Biochemist: The target is a large polyvalent protein associated domain-containing protein from Bacillota: MLKMLIRMDEKKITEEKTYKLESVYRTLDNLFAKYGLVRMEDASGARVYRDSGNENDFAYFGIITNGLKRQTWFMDNALEWVFYESDDFLDDPNDFDEEDFLKHYREKMAMRA

The starting antibody Fv is: VH: EVQLQESGPSLVKPSQTLSLTCSVTGDSKNGLFMSWIRKFPGNKLEYMGYISYSGSAKYHPSLKSRISITRDTSKNQYYLQLNSVTTEDTATYYCARGSLPYWGQGTSVTVSS VL: DIVLTQSPATLSVTPGDSVSLSCRASQSISPVLHWYQQKSHESPRLLIKYDDYSMSGIPSRFSGSGSGTDFTLSINSVETEDFGMYFCQQGFHVPYTFGGGTKLEIK

Predicted starting complex, target first:
Amino acid sequence: MLKMLIRMDEKKITEEKTYKLESVYRTLDNLFAKYGLVRMEDASGARVYRDSGNENDFAYFGIITNGLKRQTWFMDNALEWVFYESDDFLDDPNDFDEEDFLKHYREKMAMRA
Amino acid sequence: EVQLQESGPSLVKPSQTLSLTCSVTGDSKNGLFMSWIRKFPGNKLEYMGYISYSGSAKYHPSLKSRISITRDTSKNQYYLQLNSVTTEDTATYYCARGSLPYWGQGTSVTVSS
Amino acid sequence: DIVLTQSPATLSVTPGDSVSLSCRASQSISPVLHWYQQKSHESPRLLIKYDDYSMSGIPSRFSGSGSGTDFTLSINSVETEDFGMYFCQQGFHVPYTFGGGTKLEIK
């Protein structure tokens, strides 16, 4: 199973008023929905998008990742961005490998500076 | 953690059926997304096909007429059948799990009279 | 099928050299180009996914770059453990395809 967890810094977005919080989350929901990636309920309140078990879903997460890492509204205001992988289609939270995409891409941007 | 081990005959005669097994060890109890990939002499790699989490198989068009990928999830085993083999099917055969393929150790198969 | 052309076919270097391995695609496949390493008698190991995302546990001397149809795997200061085969793979469109490989060998 593939899952992508995103949490925006809602306090920062609301206080700075550069973007509307509702519009930020709608943009995310629409982006994943365009590729058929399903939004899940998450107890933490974060946005979680999962694969549908299709052969192209890994590529779609890659396309979305490439787009998001280039967006100032996302990279400046994201609080968490984590990619999860498991060996099967189980919902066992202990079987996921996790990758901190936010840390990874912020470090790559800093190296280019 | 999930481990993969390919097994089967190392020598098969032309026109026979090559039958390989990918044995899975670890905690997974549901079907894996499992691919079969072969490496020819000269280091060329070919993606042969896969079986999805739901058990649906899809094959490379050049092999479609003679390949079968199946599974027995109760045994945690995945199977490759290649019918009507020729010397051109001599290769090292790998099973690979997940959307980021995690490769088994491979098994060498020679097709010779 | 999407054709991946890797060059050079063989690259002979001395440990400590810095090298670049090329992968060219017959059509745009960014951002879904992956790089694998295969040492003698081992299975392939994923080094880089999504053009430039370095996998956990991969030495920092490995990096991926490029976009569209032209991609590069760079190795800064080659170590003796790095000798072996390197393959690119497109995951953009089924059937997934591999490049012909680059053999990295000691000079």

Structural biologist: All structures and binding effects here are computed, not measured.

Biochemist: The first mutant combines L:D52Y and L:S54P in CDR-L2 (H: and L: mark the antibody chains, each numbered sequentially; unprefixed residues are the target's). L:Asp52 forms a salt bridge with Lys69 and hydrogen-bonds to Lys108, while L:Ser54 grazes His104. How does it compare with the starting template?

Structural biologist: Far behind in predicted binding, with no reliable placement on the target. Losing an acid between lysines could hurt, as could a proline constraining the loop, but the effects can't be separated.

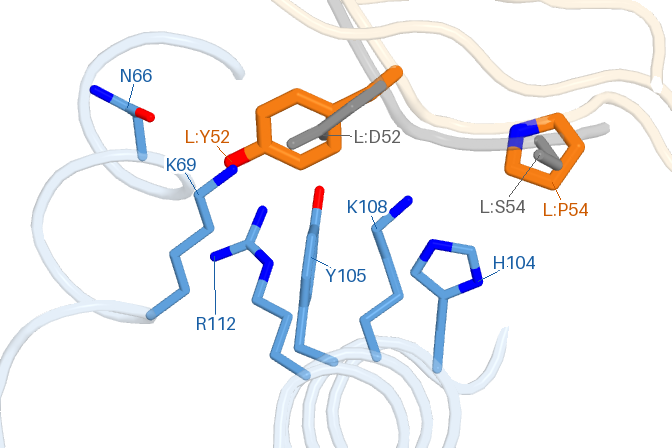
L:D52Y and L:S54P, overlaid on the earlier pose near Lys69, His104 and Lys108, with old side chains gray, new ones orange and target residues blue. In every panel, a dashed line is a polar contact in that particular model; the discussion ignores those that don't recur across predictions.

Biochemist: Next come L:H34W and L:Y96S. L:His34 in CDR-L1 rests against Phe58, and L:Tyr96 in CDR-L3 hydrogen-bonds to Glu55's backbone. Keep or drop?

Structural biologist: Drop it; predicted binding suffers badly, and the docking is uncertain. Tryptophan may crowd the site, or serine may leave a gap.

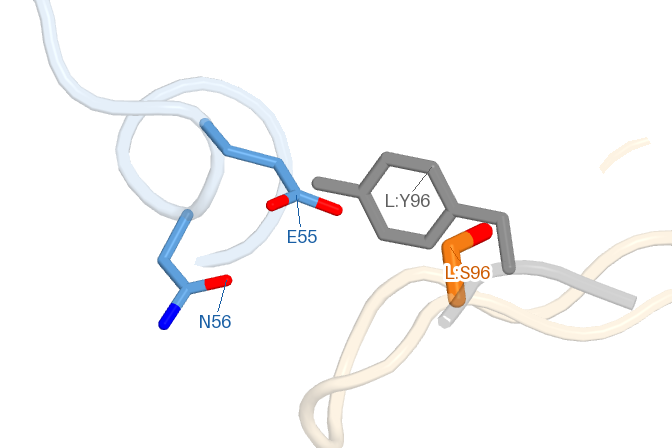
L:Y96S beside Glu55 and Asn56.

Biochemist: In CDR-H3, H:Gly98 has no steady contact and H:Ser99 touches Phe58. Do H:G98R and H:S99H together make a stronger or weaker candidate?

Structural biologist: Stronger, the prediction suggests, so this becomes the template. H:Arg98 pairs with Asp51, lies against Gly53 and hydrogen-bonds to Asn54's backbone. H:His99 touches Leu2 as well as Phe58. A positive charge plausibly suits this acidic surface, though either swap could contribute.

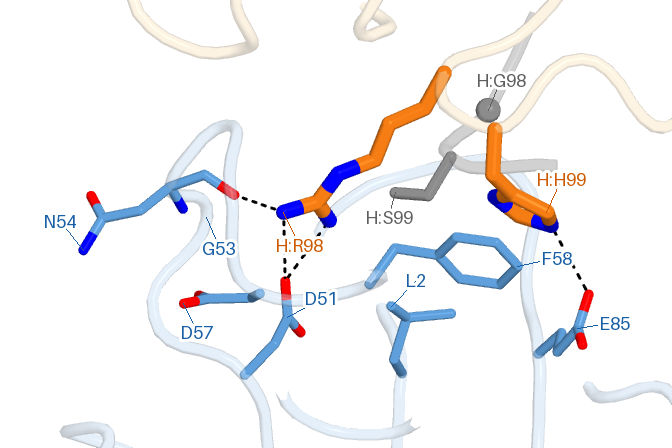
H:G98R and H:S99H among Leu2, Asp51, Gly53, Asn54 and Phe58.

Biochemist: L:Tyr50 in CDR-L2 sits against the helix at Phe58 and Gly62, hydrogen-bonding to Phe58's backbone. Is L:Y50L likely to make the binder stickier?

Structural biologist: No, it's predicted to be far less sticky. Leucine touches the same residues but can't make the hydrogen bond. Tyrosine's hydroxyl and flat ring probably fit this helix in a way that hydrophobicity alone can't match.

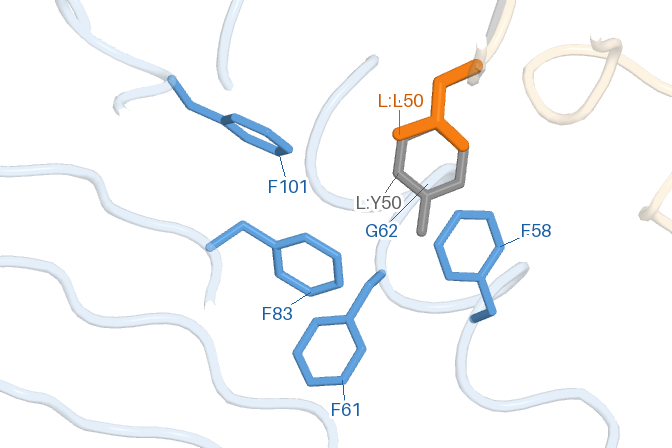
L:Y50L near Phe58, Phe61, Gly62 and Phe101.

Biochemist: H:Phe33 in CDR-H1 contacts Glu55, and L:Tyr53 in CDR-L2 nestles among Glu99, Phe101, His104 and Tyr105. How does a mutant with H:F33H and L:Y53L stack up?

Structural biologist: Far behind the template in the predictions. H:His33 leaves Glu55 and only brushes Asp87. L:Leu53 keeps its neighbors, but the nearby salt bridge from L:Lys49 to Glu99 disappears. Either change could be unsettling the fit.

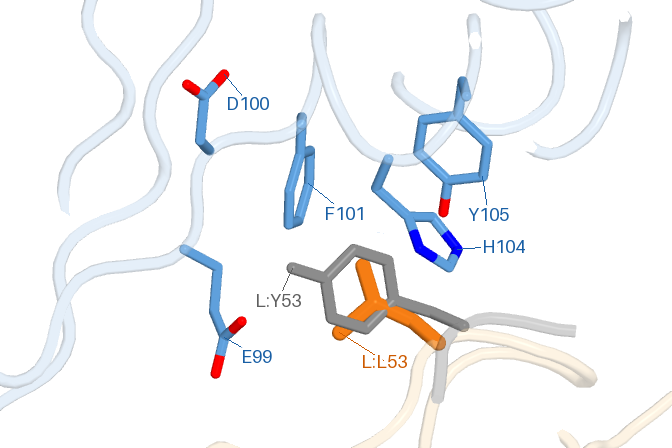
L:Y53L near Glu99, Phe101, His104 and Tyr105.

Biochemist: L:Y53D replaces that same nestled tyrosine, alongside L:Y96L, where the template's tyrosine now only skims Glu55. Would you keep it?

Structural biologist: I'd drop it; computed binding falls sharply, and no trustworthy complex emerges. Aspartate would bring a negative charge close to Glu99 and remove ring contacts, though the leucine may share the blame.

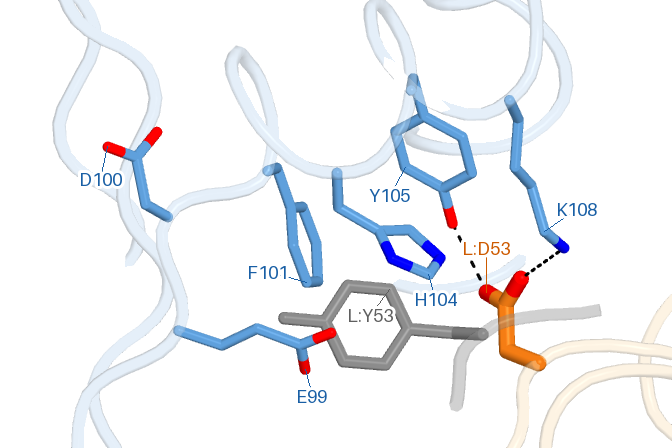
L:Y53D near Glu99, Phe101, His104 and Tyr105.

Biochemist: L:Ser54 now hydrogen-bonds to His104 through its backbone. Is L:S54A stronger or weaker?

Structural biologist: Neither; it's predicted to be about equivalent, so the template stays. Alanine makes only glancing contact with His104, which suggests that the serine's hydroxyl and that bond matter little.

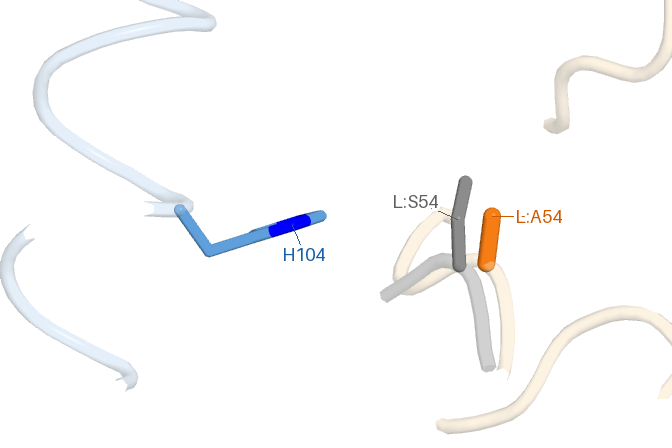
L:S54A beside His104.

Biochemist: H:F33R, on its own, replaces the ring lying against Glu55. Any stickier?

Structural biologist: No, likely much less sticky, and the model can't settle on a binding mode. Arginine could in principle pair with glutamate, but this position may need the phenyl ring's shape and hydrophobicity. That would fit the histidine mutant too.

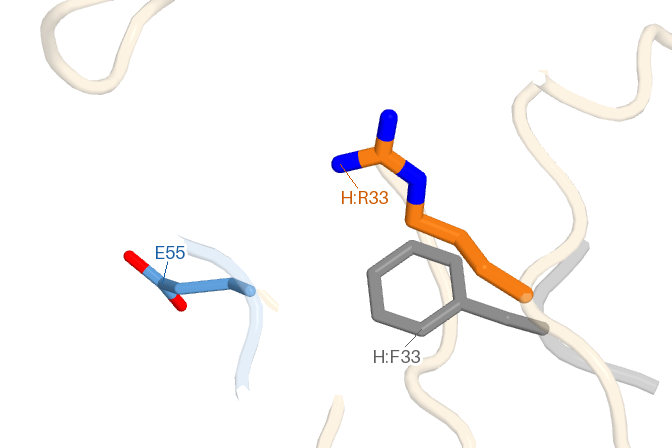
H:F33R overlaid on the earlier pose beside Glu55.

Biochemist: Next door, H:Leu32 leans on Asp87 and Asp88 in a target loop. Where does H:L32R stand?

Structural biologist: Far behind the template in modelled binding. Arginine forms no salt bridge and hardly reaches Asp87, while H:Val2 loses its contact there. Leucine's compact fit seems to matter more than charge complementarity.

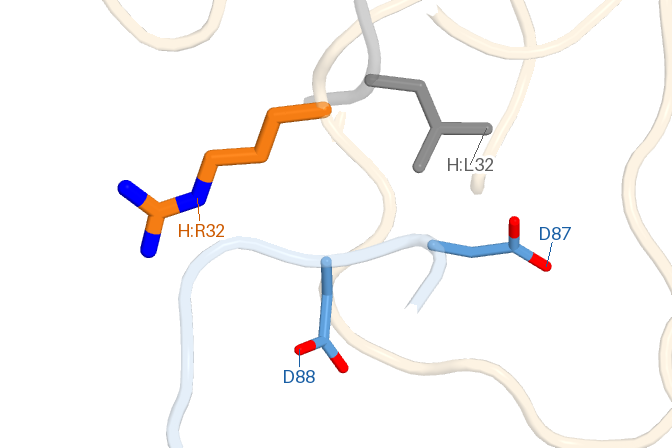
H:L32R beside Asp87 and Asp88.

Biochemist: H:Tyr53 in CDR-H2 spans Gly53, Asp88 and Phe89. Keep or drop H:Y53V?

Structural biologist: Drop it; predicted binding suffers. Valine retains only Phe89, and is probably too short to bridge the two target loops.

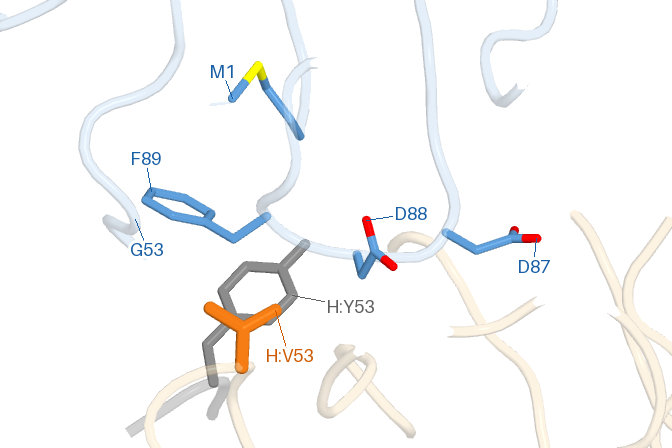
H:Y53V near Gly53, Asp88 and Phe89.

Biochemist: Back at L:Ser54, with its backbone bond to His104, is L:S54F a stronger or weaker candidate?

Structural biologist: Weaker, by the prediction. The ring rests against His104, but that bond goes, and across the interface H:Arg97 loses its close packing with Asp87. Since alanine is tolerated, bulk may be nudging the antibody out of position.

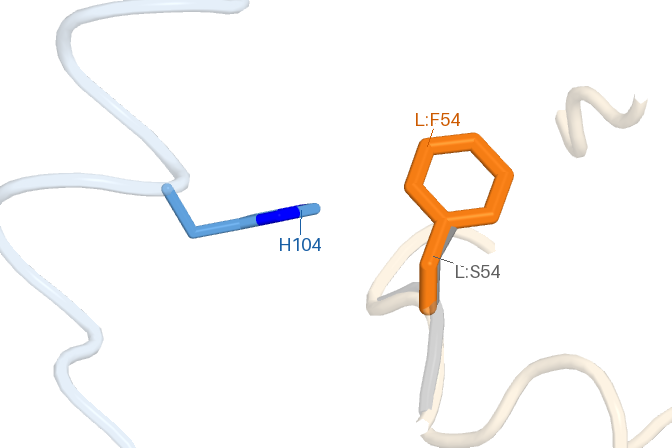
L:S54F beside His104.

Biochemist: L:Y53E is a single swap at the tyrosine among Glu99, Phe101, His104 and Tyr105. Is it likely to be stickier?

Structural biologist: No, it's expected to be far less sticky, with no dependable docked structure. This time the loss belongs to this position alone. All the replacements here remove the ring, suggesting that this aromatic patch favors an aromatic partner; repulsion from Glu99 may further penalize acids.

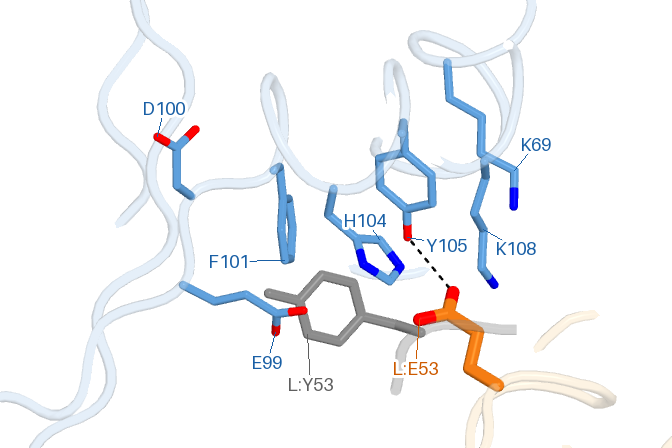
L:Y53E near Glu99, Phe101, His104 and Tyr105.

Biochemist: H:Arg98 engages Asp51, Gly53 and Asn54. How does H:R98S compare with the template?

Structural biologist: Behind it in predicted binding. Serine hydrogen-bonds to Asp87 but gives up the arginine's contacts. Since H:His99 remains, this shows the arginine contributing in its own right, probably through reach and charge.

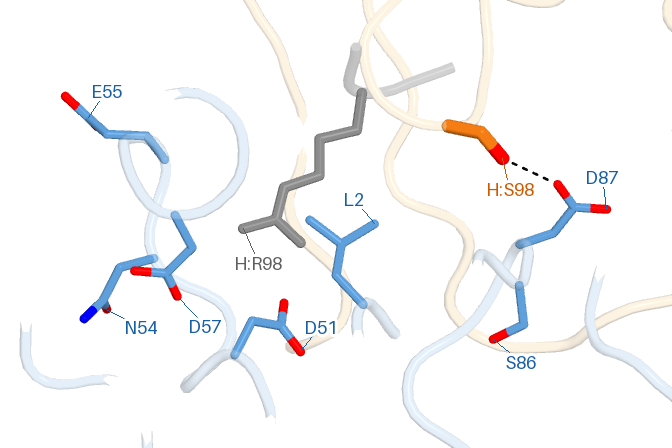
H:R98S near Asp51, Asn54 and Asp87.

Biochemist: H:Ala57 in CDR-H2 has no steady contact with the target. Would you keep H:A57T?

Structural biologist: Keep it; predicted binding improves, making this the new template. Threonine has no steady contact either. Meanwhile, H:Arg98 trades its bonds to Asp51 and Asn54 for contacts along Glu85, Ser86 and Asp87. Any effect is presumably indirect, and the contacts don't explain how it arises.

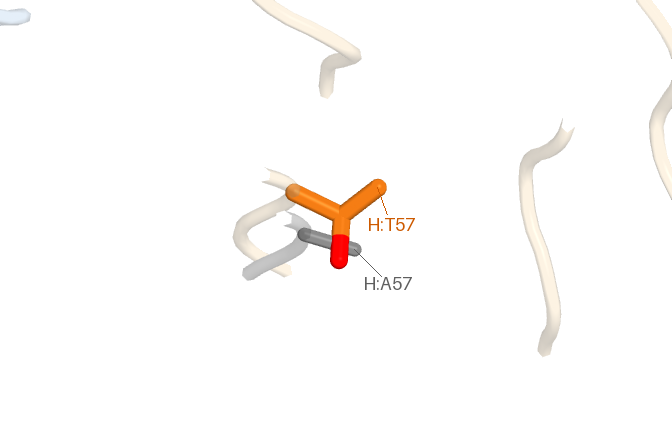
H:A57T, with no target residue close enough to be drawn.

Biochemist: L:Val94 in CDR-L3 sits against Glu55. Is L:V94A stronger or weaker?

Structural biologist: Weaker, the model suggests. Alanine scarcely reaches Glu55, so valine's extra methyl groups probably help enclose that side chain.

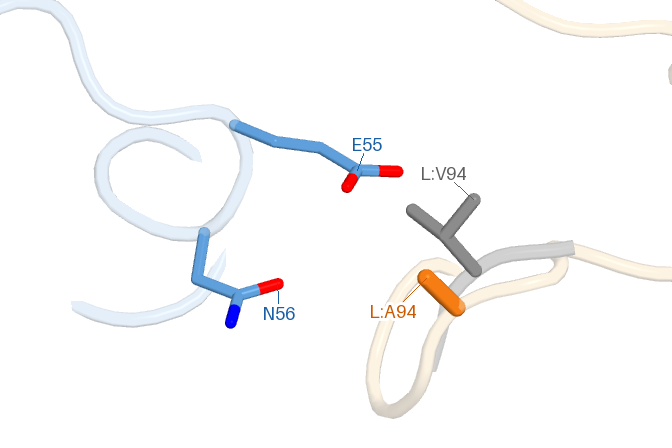
L:V94A near Glu55 and Asn56.

Biochemist: L:Pro31 in CDR-L1 touches Asn66 on the helix. Does L:P31N make the binder stickier?

Structural biologist: Yes, it's predicted to be stickier, and it becomes the template. L:Asn31 keeps the contact and adds a hydrogen bond to Asn66 through its own backbone, as does neighboring L:Ser30. Removing proline frees a backbone NH and may let the loop settle against this polar spot.

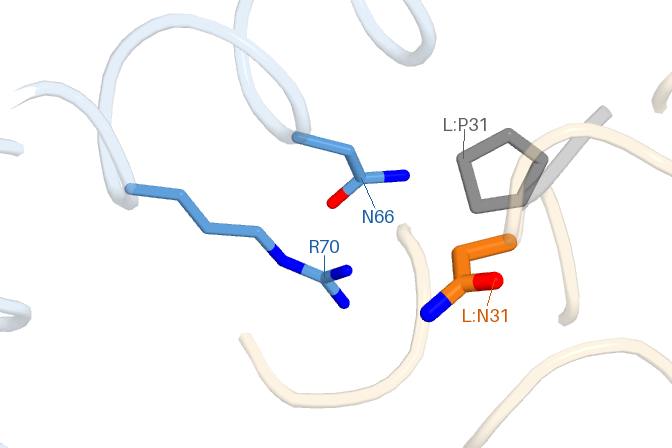
L:P31N near Asn66 and Arg70.

Biochemist: L:Gly91 in CDR-L3 just grazes Ala59. How does L:G91M stack up?

Structural biologist: Behind the template in computed binding. Methionine reaches Phe58, but L:Ser30 and L:Asn31 lose their backbone bonds to Asn66 as L:Asn31 engages Gly62. The added bulk seems to displace CDR-L1 along the helix.

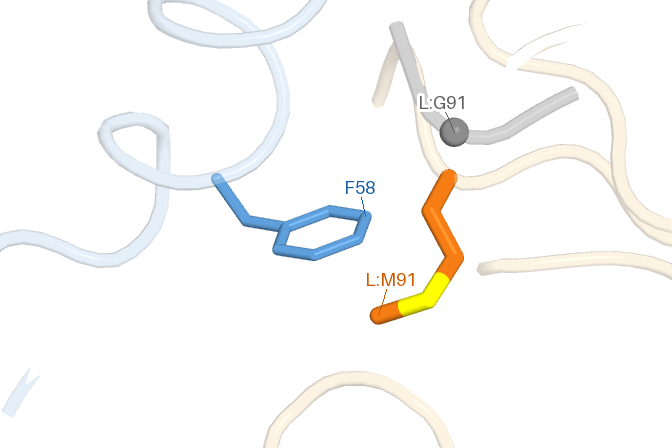
L:G91M beside Phe58.

Biochemist: Which design comes out best overall?

Structural biologist: The one carrying H:A57T, H:G98R, H:S99H and L:P31N. It's predicted to bind far better than the start, with a confidently modelled interface: VH: EVQLQESGPSLVKPSQTLSLTCSVTGDSKNGLFMSWIRKFPGNKLEYMGYISYSGSTKYHPSLKSRISITRDTSKNQYYLQLNSVTTEDTATYYCARRHLPYWGQGTSVTVSS VL: DIVLTQSPATLSVTPGDSVSLSCRASQSISNVLHWYQQKSHESPRLLIKYDDYSMSGIPSRFSGSGSGTDFTLSINSVETEDFGMYFCQQGFHVPYTFGGGTKLEIK

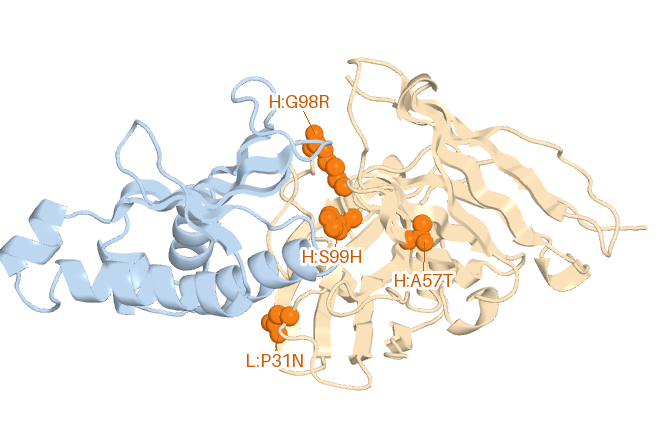
The final complex, with the target pale blue, the binder pale orange and side chains that differ from the start as orange spheres.

Biochemist: So what does this target want from a binder?

Structural biologist: On the helical face, the predictions favor tyrosines: L:Tyr50 against Phe58 and Gly62, and L:Tyr53 against Phe101, His104 and Tyr105. Beside them, L:Asp52 pairs with Lys69 and L:Lys49 with Glu99, though neither is tested alone. Asn66 suits a proline-free loop offering backbone hydrogen bonds at L:Ser30 and L:Asn31.

On the acidic side, they favor a long positive side chain at H:Arg98, which in the final model joins H:Arg97 at Asp87 and also pairs with Asp97. That surface needs close packing too, from H:Leu32 at Asp87 and Asp88, H:Tyr53 across the loops, and H:Phe33 and L:Val94 around Glu55. H:Thr57 is favored for reasons that remain unclear.

They disfavor arginine in place of H:Leu32 or H:Phe33 despite the nearby acids, an acid in place of L:Tyr53, smaller substitutes for the main packing residues, and bulk at L:Ser54 or L:Gly91.